Biochemist: A glutamate on one strand of the target, the ribonuclease E inhibitor RraB from Novosphingobium umbonatum, sits ringed by arginines from a 79-residue minibinder.

The target reads: MLLNYLPTFSGSQGVIMTALDENMVMLREWIEDGLDPSQPTVIDFIHSFHNADDADGFAQAAISIGYEAIAYEPVDEEGIWEVVASCIITPTCDAVTAVEEDLEALALDFDGDSEGWHLPEV

The starting binder reads: QELLELRREIRQFRKYFKERGLYVDPYLPGARPRNPSAPPPPNTPPVDPNSEAYKQLLELRRRVRERRKLRRRQRRLQQ

Modelled complex:
């Protein structure tokens, strides 16, 4: 038994799927459902916030860097504010993931969460 | 893996509503936009926010938020 053999391997043991890997699968499934990945496409990125001021702050910050962003008032007793940030991109996995991560980082400045993305007409 | 399955289920619920001619804004049907310049909602009737199917969709979304927070925390711990 070679107890002094300790192989160093990255990426396989107990690994949480990366955002890029997750988005590669999701994008493949959208393509199977008819998305043309060569065409500029509107994509909606979904975010949640705890209060109006944070939702408004995120929406304005997203607008200031070039997104369309619409904040929605809560409809339930949980009081969750939603902001949908949208852009038109050619939907490669790298491009979608880069946008998702940029908006996630921005949302953290307002104590918000990223909930993923989808096409407006599911 | 679990996050991927949750996102797939959310898509299935959105398709379920669309097949029945019901409008689902990304996550909160019936929500009012704060921006008065926001586009008007579609003419399609909204999903009933009290329906069991909509409540299941909301629970799936909550679980997605929780799993994304866990992924973020685990990335920081692995630095």
């Amino acid at each position: 038994m070679l107890l002094n053999y300790l192989p160093t391997f990255s990426g396989s043991q107990g690994v949480i799927m990366t955002a890029l890997d997750e988005n590669m699968v999701m994008l493949r499934e959208w393509i199977e459902d008819g998305l043309d990945p060569s065409q500029p496409t509107v994509i909606d990125f979904i975010h949640s916030f705890h209060n109006a001021d944070d939702a408004d702050g995120f929406a304005q910050a997203a607008i200031s860097i070039g997104y369309e962003a619409i904040a929605y008032e809560p409809v339930d007793e949980e009081g969750i504010w939603e902001v949908v940030a949208s852009c038109i991109i050619t939907p490669t996995c790298d491009a979608v993931t880069a946008v998702e991560e940029d908006l996630e980082a921005l949302a953290l400045d307002f104590d918000g969460d990223s909930e993923g993305w989808h096409l407006p007409e599911v | 893996q679990e996050l991927l399955e949750l996102r797939r289920e959310i898509r299935q619920f959105r398709k379920y509503f669309k097949e029945r001619g019901l409008y689902v804004d990304p996550y909160l049907p019936g929500a009012r936009p704060r921006n008065p310049s926001a586009p008007p909602p579609p003419n399609t009737p909204p999903v009933d926010p009290n329906s069991e199917a909509y409540k299941q969709l909301l629970e799936l979304r909550r679980r997605v938020r929780e799993r994304r927070k866990l992924r973020r925390r685990q990335r920081r711990l692995q630095q």

What surrounds that glutamate?

Structural biologist: It is the target's E115, part of a very acidic surface. The binder's first helix lies against the target's E22, M26, E29 and D33, its long loop runs past A71 to E73, and its second helix faces D113 and E115. All structures and outcomes here are computed predictions, with no experiment behind them. Each round is compared with the baseline, the best design so far. Changed residues are always the binder's, and the partners they touch are the target's.

Biochemist: We begin with D25E/R34W/R72L. In the loop, D25 grazes Y72, while R34 pairs with D56 and rests on W81. R72, in the second helix, pairs with E104. What happens?

Structural biologist: The predicted effect is neutral, so the baseline stays. W34 lies against A52, D56, E73 and W81, and L72 against E104 and L108, while E25 sits near the like-charged D44. Nonpolar contact may make up for the lost salt bridges.

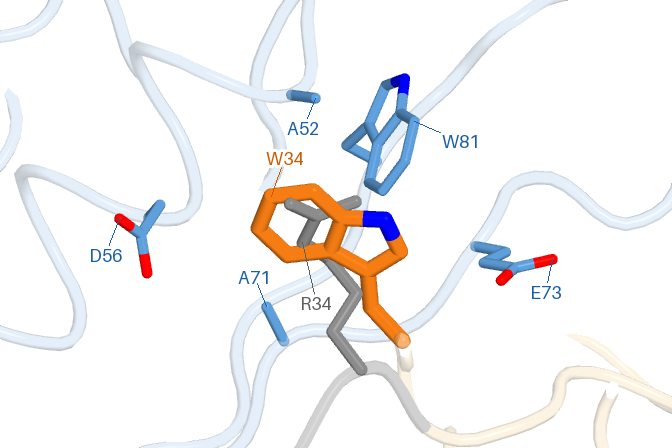
R34W with target A52, D56, A71, E73 and W81; in close-ups, old side chains are gray, new ones orange and target residues blue. Here and below, any dashes link polar atoms that lie close in one sampled model; the description keeps to bonds found in a majority of the models.

Biochemist: And R65S/K69E, in the second helix? R65 forms a salt bridge with E115, and K69 with D113.

Structural biologist: The modelled interaction gets weaker. S65 still hydrogen-bonds to E115, but E69 finds no stable partner. Removing positive charge and adding negative charge probably suits this acidic patch poorly.

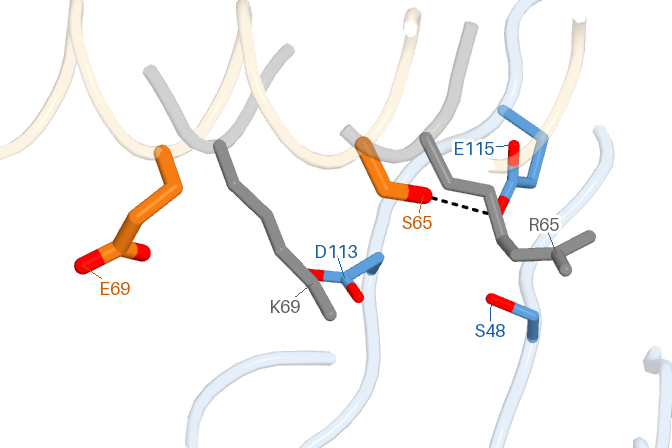
R65S/K69E with target S48, D113 and E115.

Biochemist: In A38F/R68S, the loop's A38 touches I70, and R68 pairs with E22 and E100 and hydrogen-bonds to S114.

Structural biologist: The modelled interaction holds level, and neither change is kept. S68 retains a hydrogen bond to the S114 backbone, and F38 only brushes I70. New contacts between the first helix and E121 may offset the lost salt bridges.

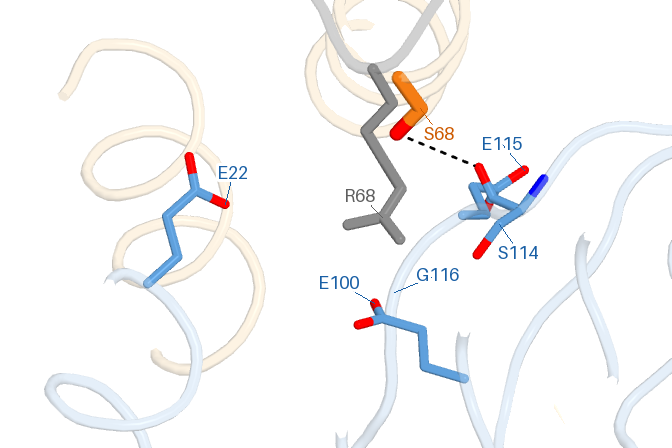
R68S with target E22, E100, S114, E115 and G116.

Biochemist: What about R61Y/R65K/R68K? R61 pairs with E82, and all these arginines touch E115.

Structural biologist: The predicted effect is strongly negative. Y61 has no lasting contact, and the lysines stay near E115 without forming salt bridges. Arginine's broad, flat charged group may engage these carboxylates better than lysine does, though the loss at 61 could also be responsible.

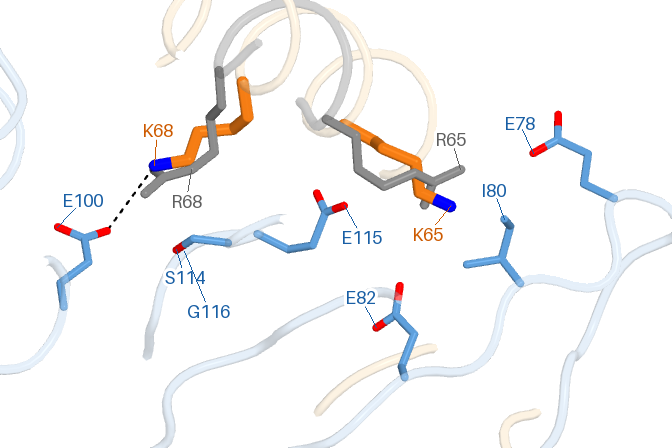
R65K/R68K with target E78, E82, E100, S114 and E115.

Biochemist: Next is R14I/R32K. R14, in the first helix, rests on H118, and the loop's R32 bonds to E73, backbone to backbone.

Structural biologist: This gives a weaker modelled interaction. K32 preserves the backbone bond, but I14 hardly reaches H118, perhaps because it is short and branched.

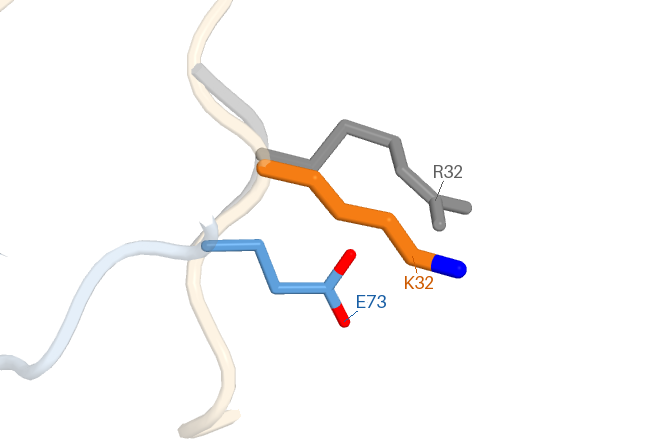
R32K with target E73.

Biochemist: R14Y/R32K/K69R revisits those positions beside H118 and E73, and adds the lysine paired with D113.

Structural biologist: The predicted effect is positive, and this becomes the baseline. Y14 lies against H118, K32 keeps the backbone bond, and R69 pairs with D113. Since R32K also appears in the previous round, the difference probably comes from the ring at 14, the arginine at 69, or both.

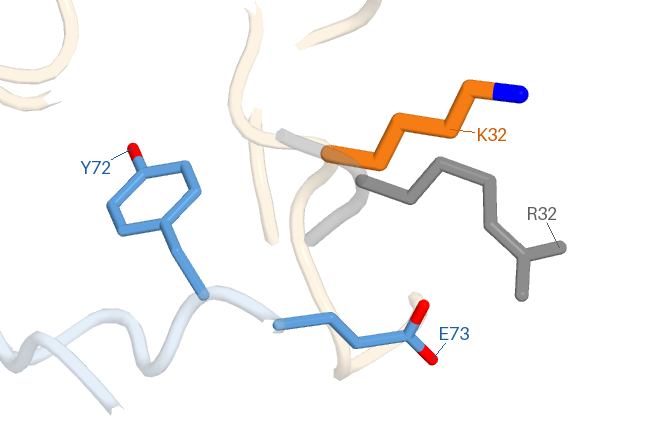
R32K with target Y72 and E73.

Biochemist: Then Y14F/L58R? Y14 sits on H118, and L58, in the second helix, skims D76.

Structural biologist: Little changes in the modelled interaction, so the baseline stands. F14 also sits on H118, suggesting the hydroxyl is dispensable. R58 gains salt bridges to D76 and E77, but charge pairs on an exposed loop may add little.

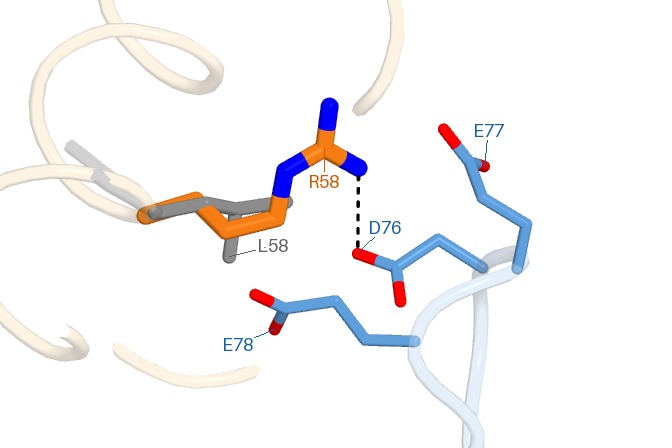
L58R with target D76, E77 and E78.

Biochemist: Y27G/L28P alters the loop. Y27 hydrogen-bonds to D44 and touches I46, V84 and H118, and both residues bond to E82 through their backbones.

Structural biologist: The modelled interaction gets stronger, and both changes are carried forward. G27 keeps only the bond to E82, while P28 nestles against Y72, V75 and E82. A flexible glycine beside a rigid proline may let the loop settle more comfortably, despite the lost ring.

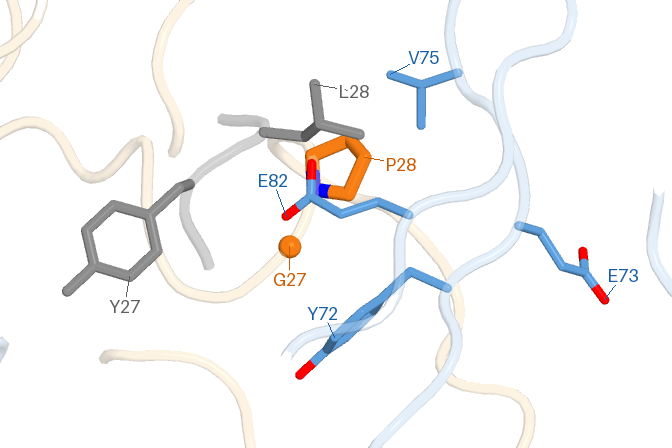
Y27G/L28P with target Y72, E73, V75 and E82, the old binder overlaid on the new pose.

Biochemist: How does A38L/R71E fare? A38 touches I70, and R71, in the second helix, touches A19 and pairs with E22.

Structural biologist: Its predicted effect is negative. L38 still touches I70, but E71 has no stable partner. Putting an acid where E22 had a positive partner is the likelier cause.

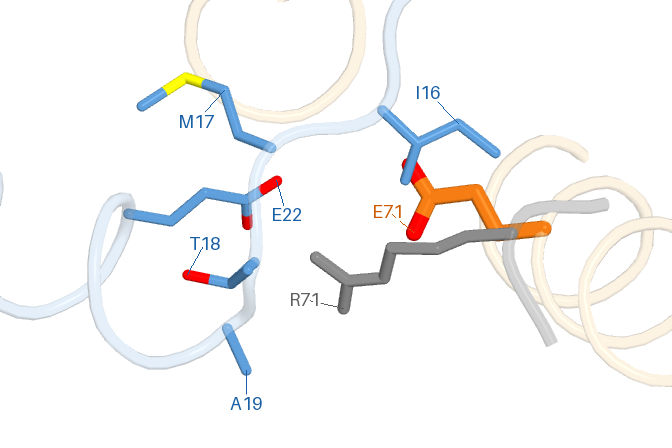
R71E with target I16, M17, T18, A19 and E22.

Biochemist: Now R8Q/G30S. R8, in the first helix, pairs with E29, and the loop's G30 scarcely meets V75.

Structural biologist: A stronger modelled interaction makes this the new baseline. Q8 hydrogen-bonds to E29, and the pose shifts. S30 forms a backbone-to-backbone bond with A71, as P28 does with E73, and K32 reaches D53. The loop's new alignment along the target's strand may explain the gain, but neither change is tested alone.

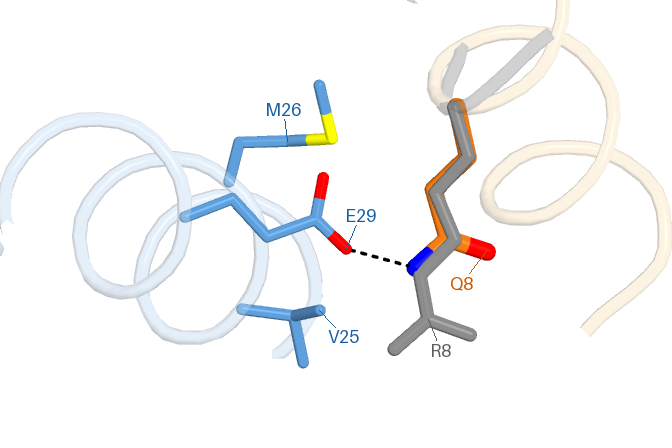
R8Q with target V25, M26 and E29.

Biochemist: R7E/K18N is in the first helix. R7 pairs with E22, hydrogen-bonds to N23 and lies on M26, while K18 grazes V122.

Structural biologist: The modelled interaction gets much weaker. N18 bonds to the L119 backbone, and E7 stays on M26 but now faces E22 with the same charge. That repulsion is a plausible cause, and the binder's loop also loses contacts with Q60 and A71.

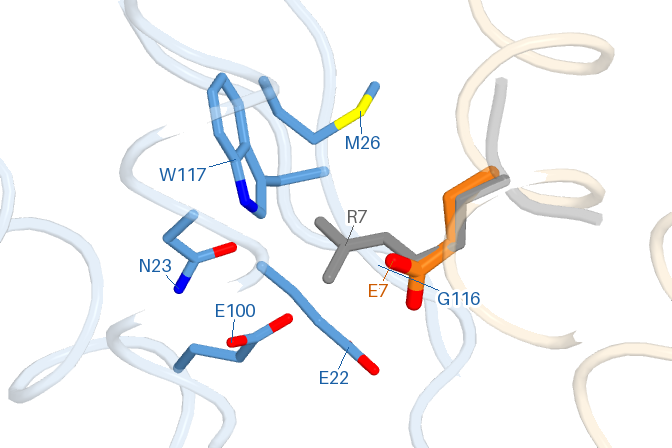
R7E with target E22, N23, M26, E100, G116 and W117.

Biochemist: And P39E/R76L? The loop's P39 brushes I70 and Y72, and R76, near the end of the second helix, has no regular partner.

Structural biologist: Here the predicted effect is negative. Neither new residue holds the target, so their contacts don't explain it. The binder's K32 and R34 lose their salt bridges, perhaps because the proline helps shape the loop.

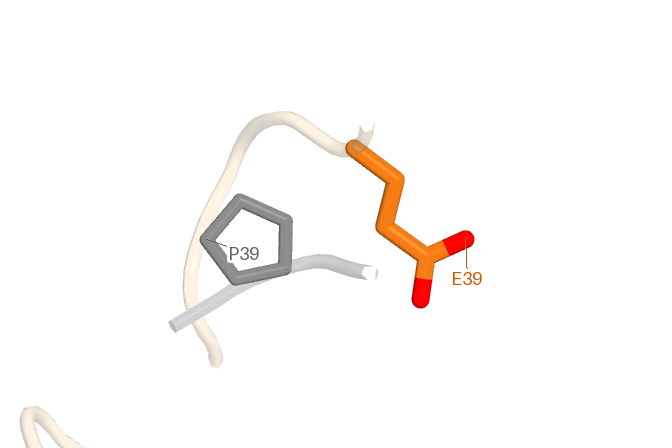
P39E, with the old binder overlaid on the new pose and no target residue near enough to draw.

Biochemist: R11Y/R76K changes that unpartnered position again, along with R11, which lies across M26, E29 and W30 and pairs with E29 and D33.

Structural biologist: The predicted effect is about nil, and the baseline is retained. Y11 covers the same residues and hydrogen-bonds to D33 and the E29 backbone, while K76 stays free. A large side chain with a polar tip seems sufficient at 11.

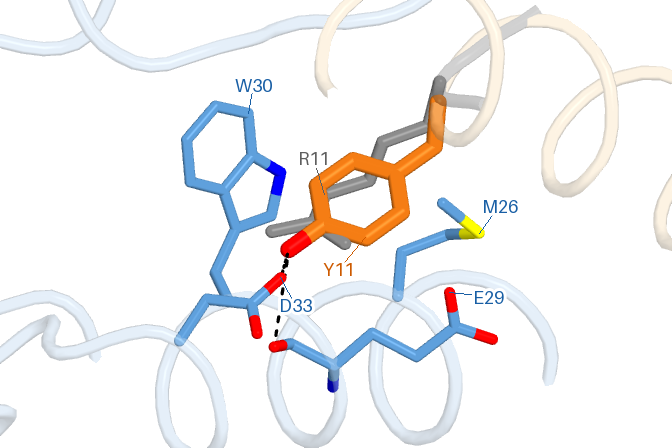
R11Y with target M26, E29, W30 and D33.

Biochemist: What of P28I/K32R? P28 touches E73 and bonds to its backbone, and K32 pairs with D53 and rests on D56.

Structural biologist: The modelled interaction weakens. I28 keeps the E73 contacts, but R32 loses D53, and the binder's R34 lets go of D56 and Q60. In this pose, the loop may depend on proline's stiffness, lysine's fit, or both.

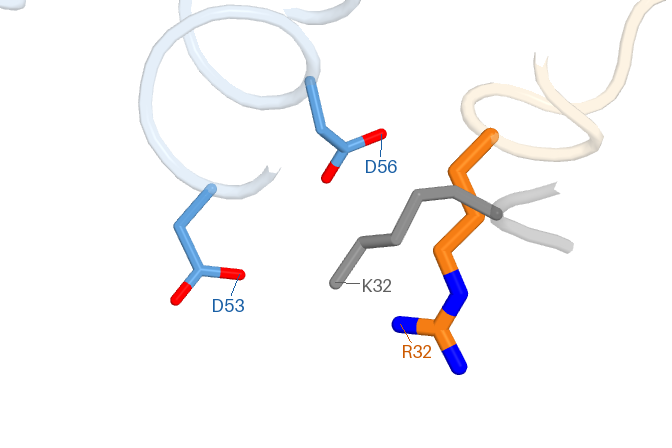
K32R with target D53 and D56.

Biochemist: Consider L3E/T44N/R61Y. L3, in the first helix, rests on E22, the loop's T44 has no regular partner, and R61 pairs with E82 and E115.

Structural biologist: The predicted effect is sharply negative. The binder can't be placed reliably, so there are no new contacts to read. An acid beside E22 could contribute, and R61Y has now appeared in two large losses, though never alone.

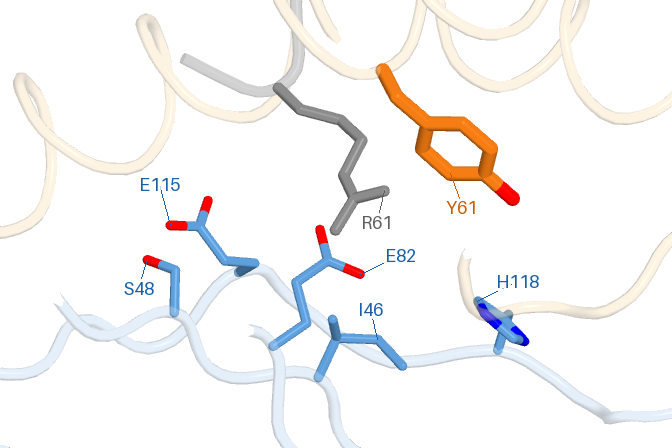
R61Y with target I46, S48, E82, E115 and H118.

Biochemist: Then D25F/P28L, in the loop? D25 skims V75, and P28 lies against E73.

Structural biologist: The modelled interaction comes out weaker. F25 finds no partner, and L28 keeps only the backbone bond to E73. Contacts with Q60 slip again, which fits a role for proline in holding the loop's shape.

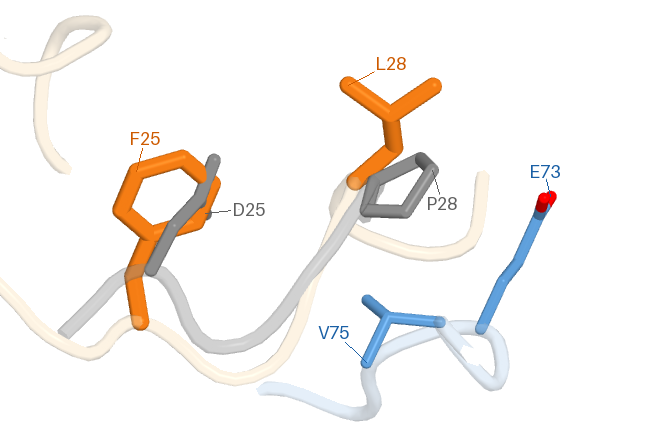
D25F/P28L with target E73 and V75.

Biochemist: In K15G/R76W, the first helix's K15 pairs with D33, and R76 has no steady contact.

Structural biologist: There is a large negative predicted effect. Neither G15 nor W76 engages the target. Glycine removes the salt bridge and may loosen the helix, although a contribution from the tryptophan can't be excluded.

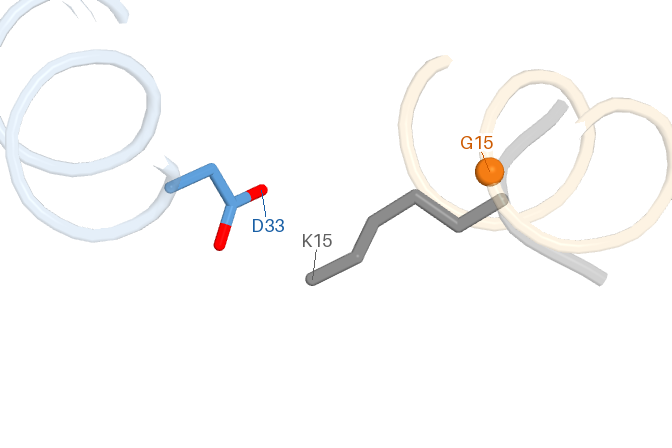
K15G with target D33.

Biochemist: And K15H/R69D, at the residues paired with D33 and D113?

Structural biologist: That leaves the modelled interaction far weaker. H15, probably mostly uncharged, touches D33 without a salt bridge, and the binder's D69 sits near the like-charged D113. As with K69E, an acid seems poorly suited here.

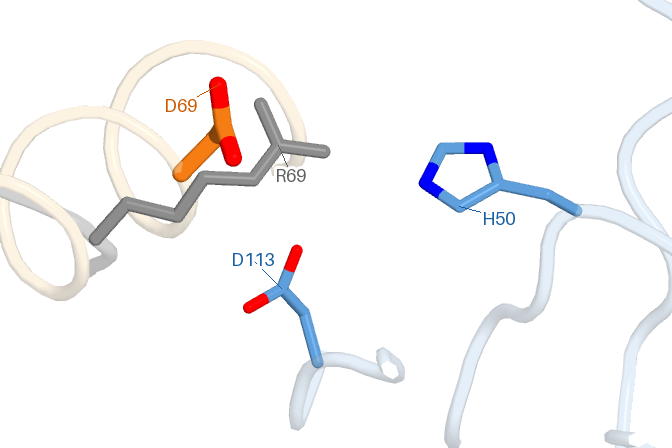
R69D with target H50 and D113.

Biochemist: What about Q1E/P29H/R65M? Q1 touches V15, P29 brushes the stretch from A71 to E73, and R65 pairs with E78 and E115.

Structural biologist: The predicted effect is heavily negative, and no dependable pose emerges. Methionine cannot form R65's salt bridges, which may matter, but the added acid and the lost proline are also suspects.

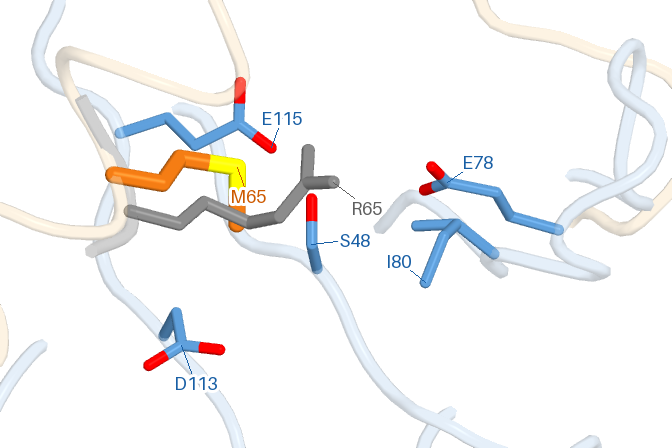
R65M with target S48, E78, I80, D113 and E115, the variant overlaid on the earlier design's pose.

Biochemist: Which design comes out best overall?

Structural biologist: The one from the R8Q/G30S round, which also carries R14Y/R32K/K69R and Y27G/L28P. Its modelled interaction is far stronger than the start's, and its interface is predicted with confidence.

Its sequence is: QELLELRQEIRQFYKYFKERGLYVDPGPPSAKPRNPSAPPPPNTPPVDPNSEAYKQLLELRRRVRERRRLRRRQRRLQQ

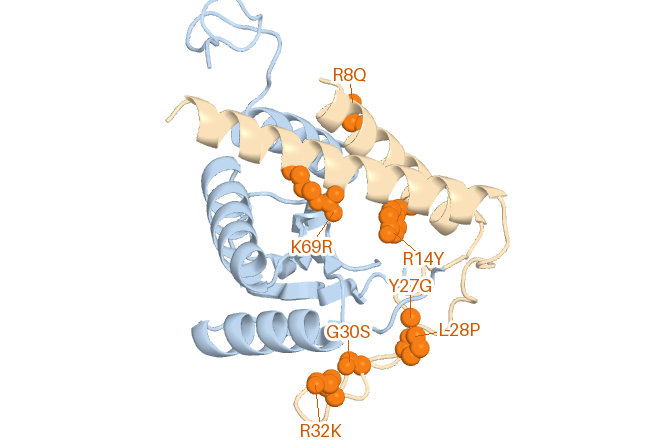
The whole final complex, with the target pale blue, the binder pale orange and side chains that differ from the start as orange spheres.

Biochemist: So what does this target want from a binder?

Structural biologist: The predictions favor positive charge at particular places, though every inference comes from combined changes. In the second helix, that means arginines at 61 and 65 around the target's E115, at 69 for D113, and at 71 for E22. In the first helix, it means R7 for the target's E22 and K15 for D33, with L3 and L4 lying against the target's helix. Position 11 accepts arginine or tyrosine, and glutamine serves at 8.

In the loop, the predictions favor G27, P28 and S30, with backbone bonds to the target's E73 and A71, and K32 and R34 reaching D53 and D56. They disfavor acids at binder positions 3, 7, 69 and 71, and replacing the loop's prolines. More salt bridges are not automatically better: the variant adding them at 58 gains nothing in prediction, and earlier variants giving them up at 34, 68 or 72 hold level.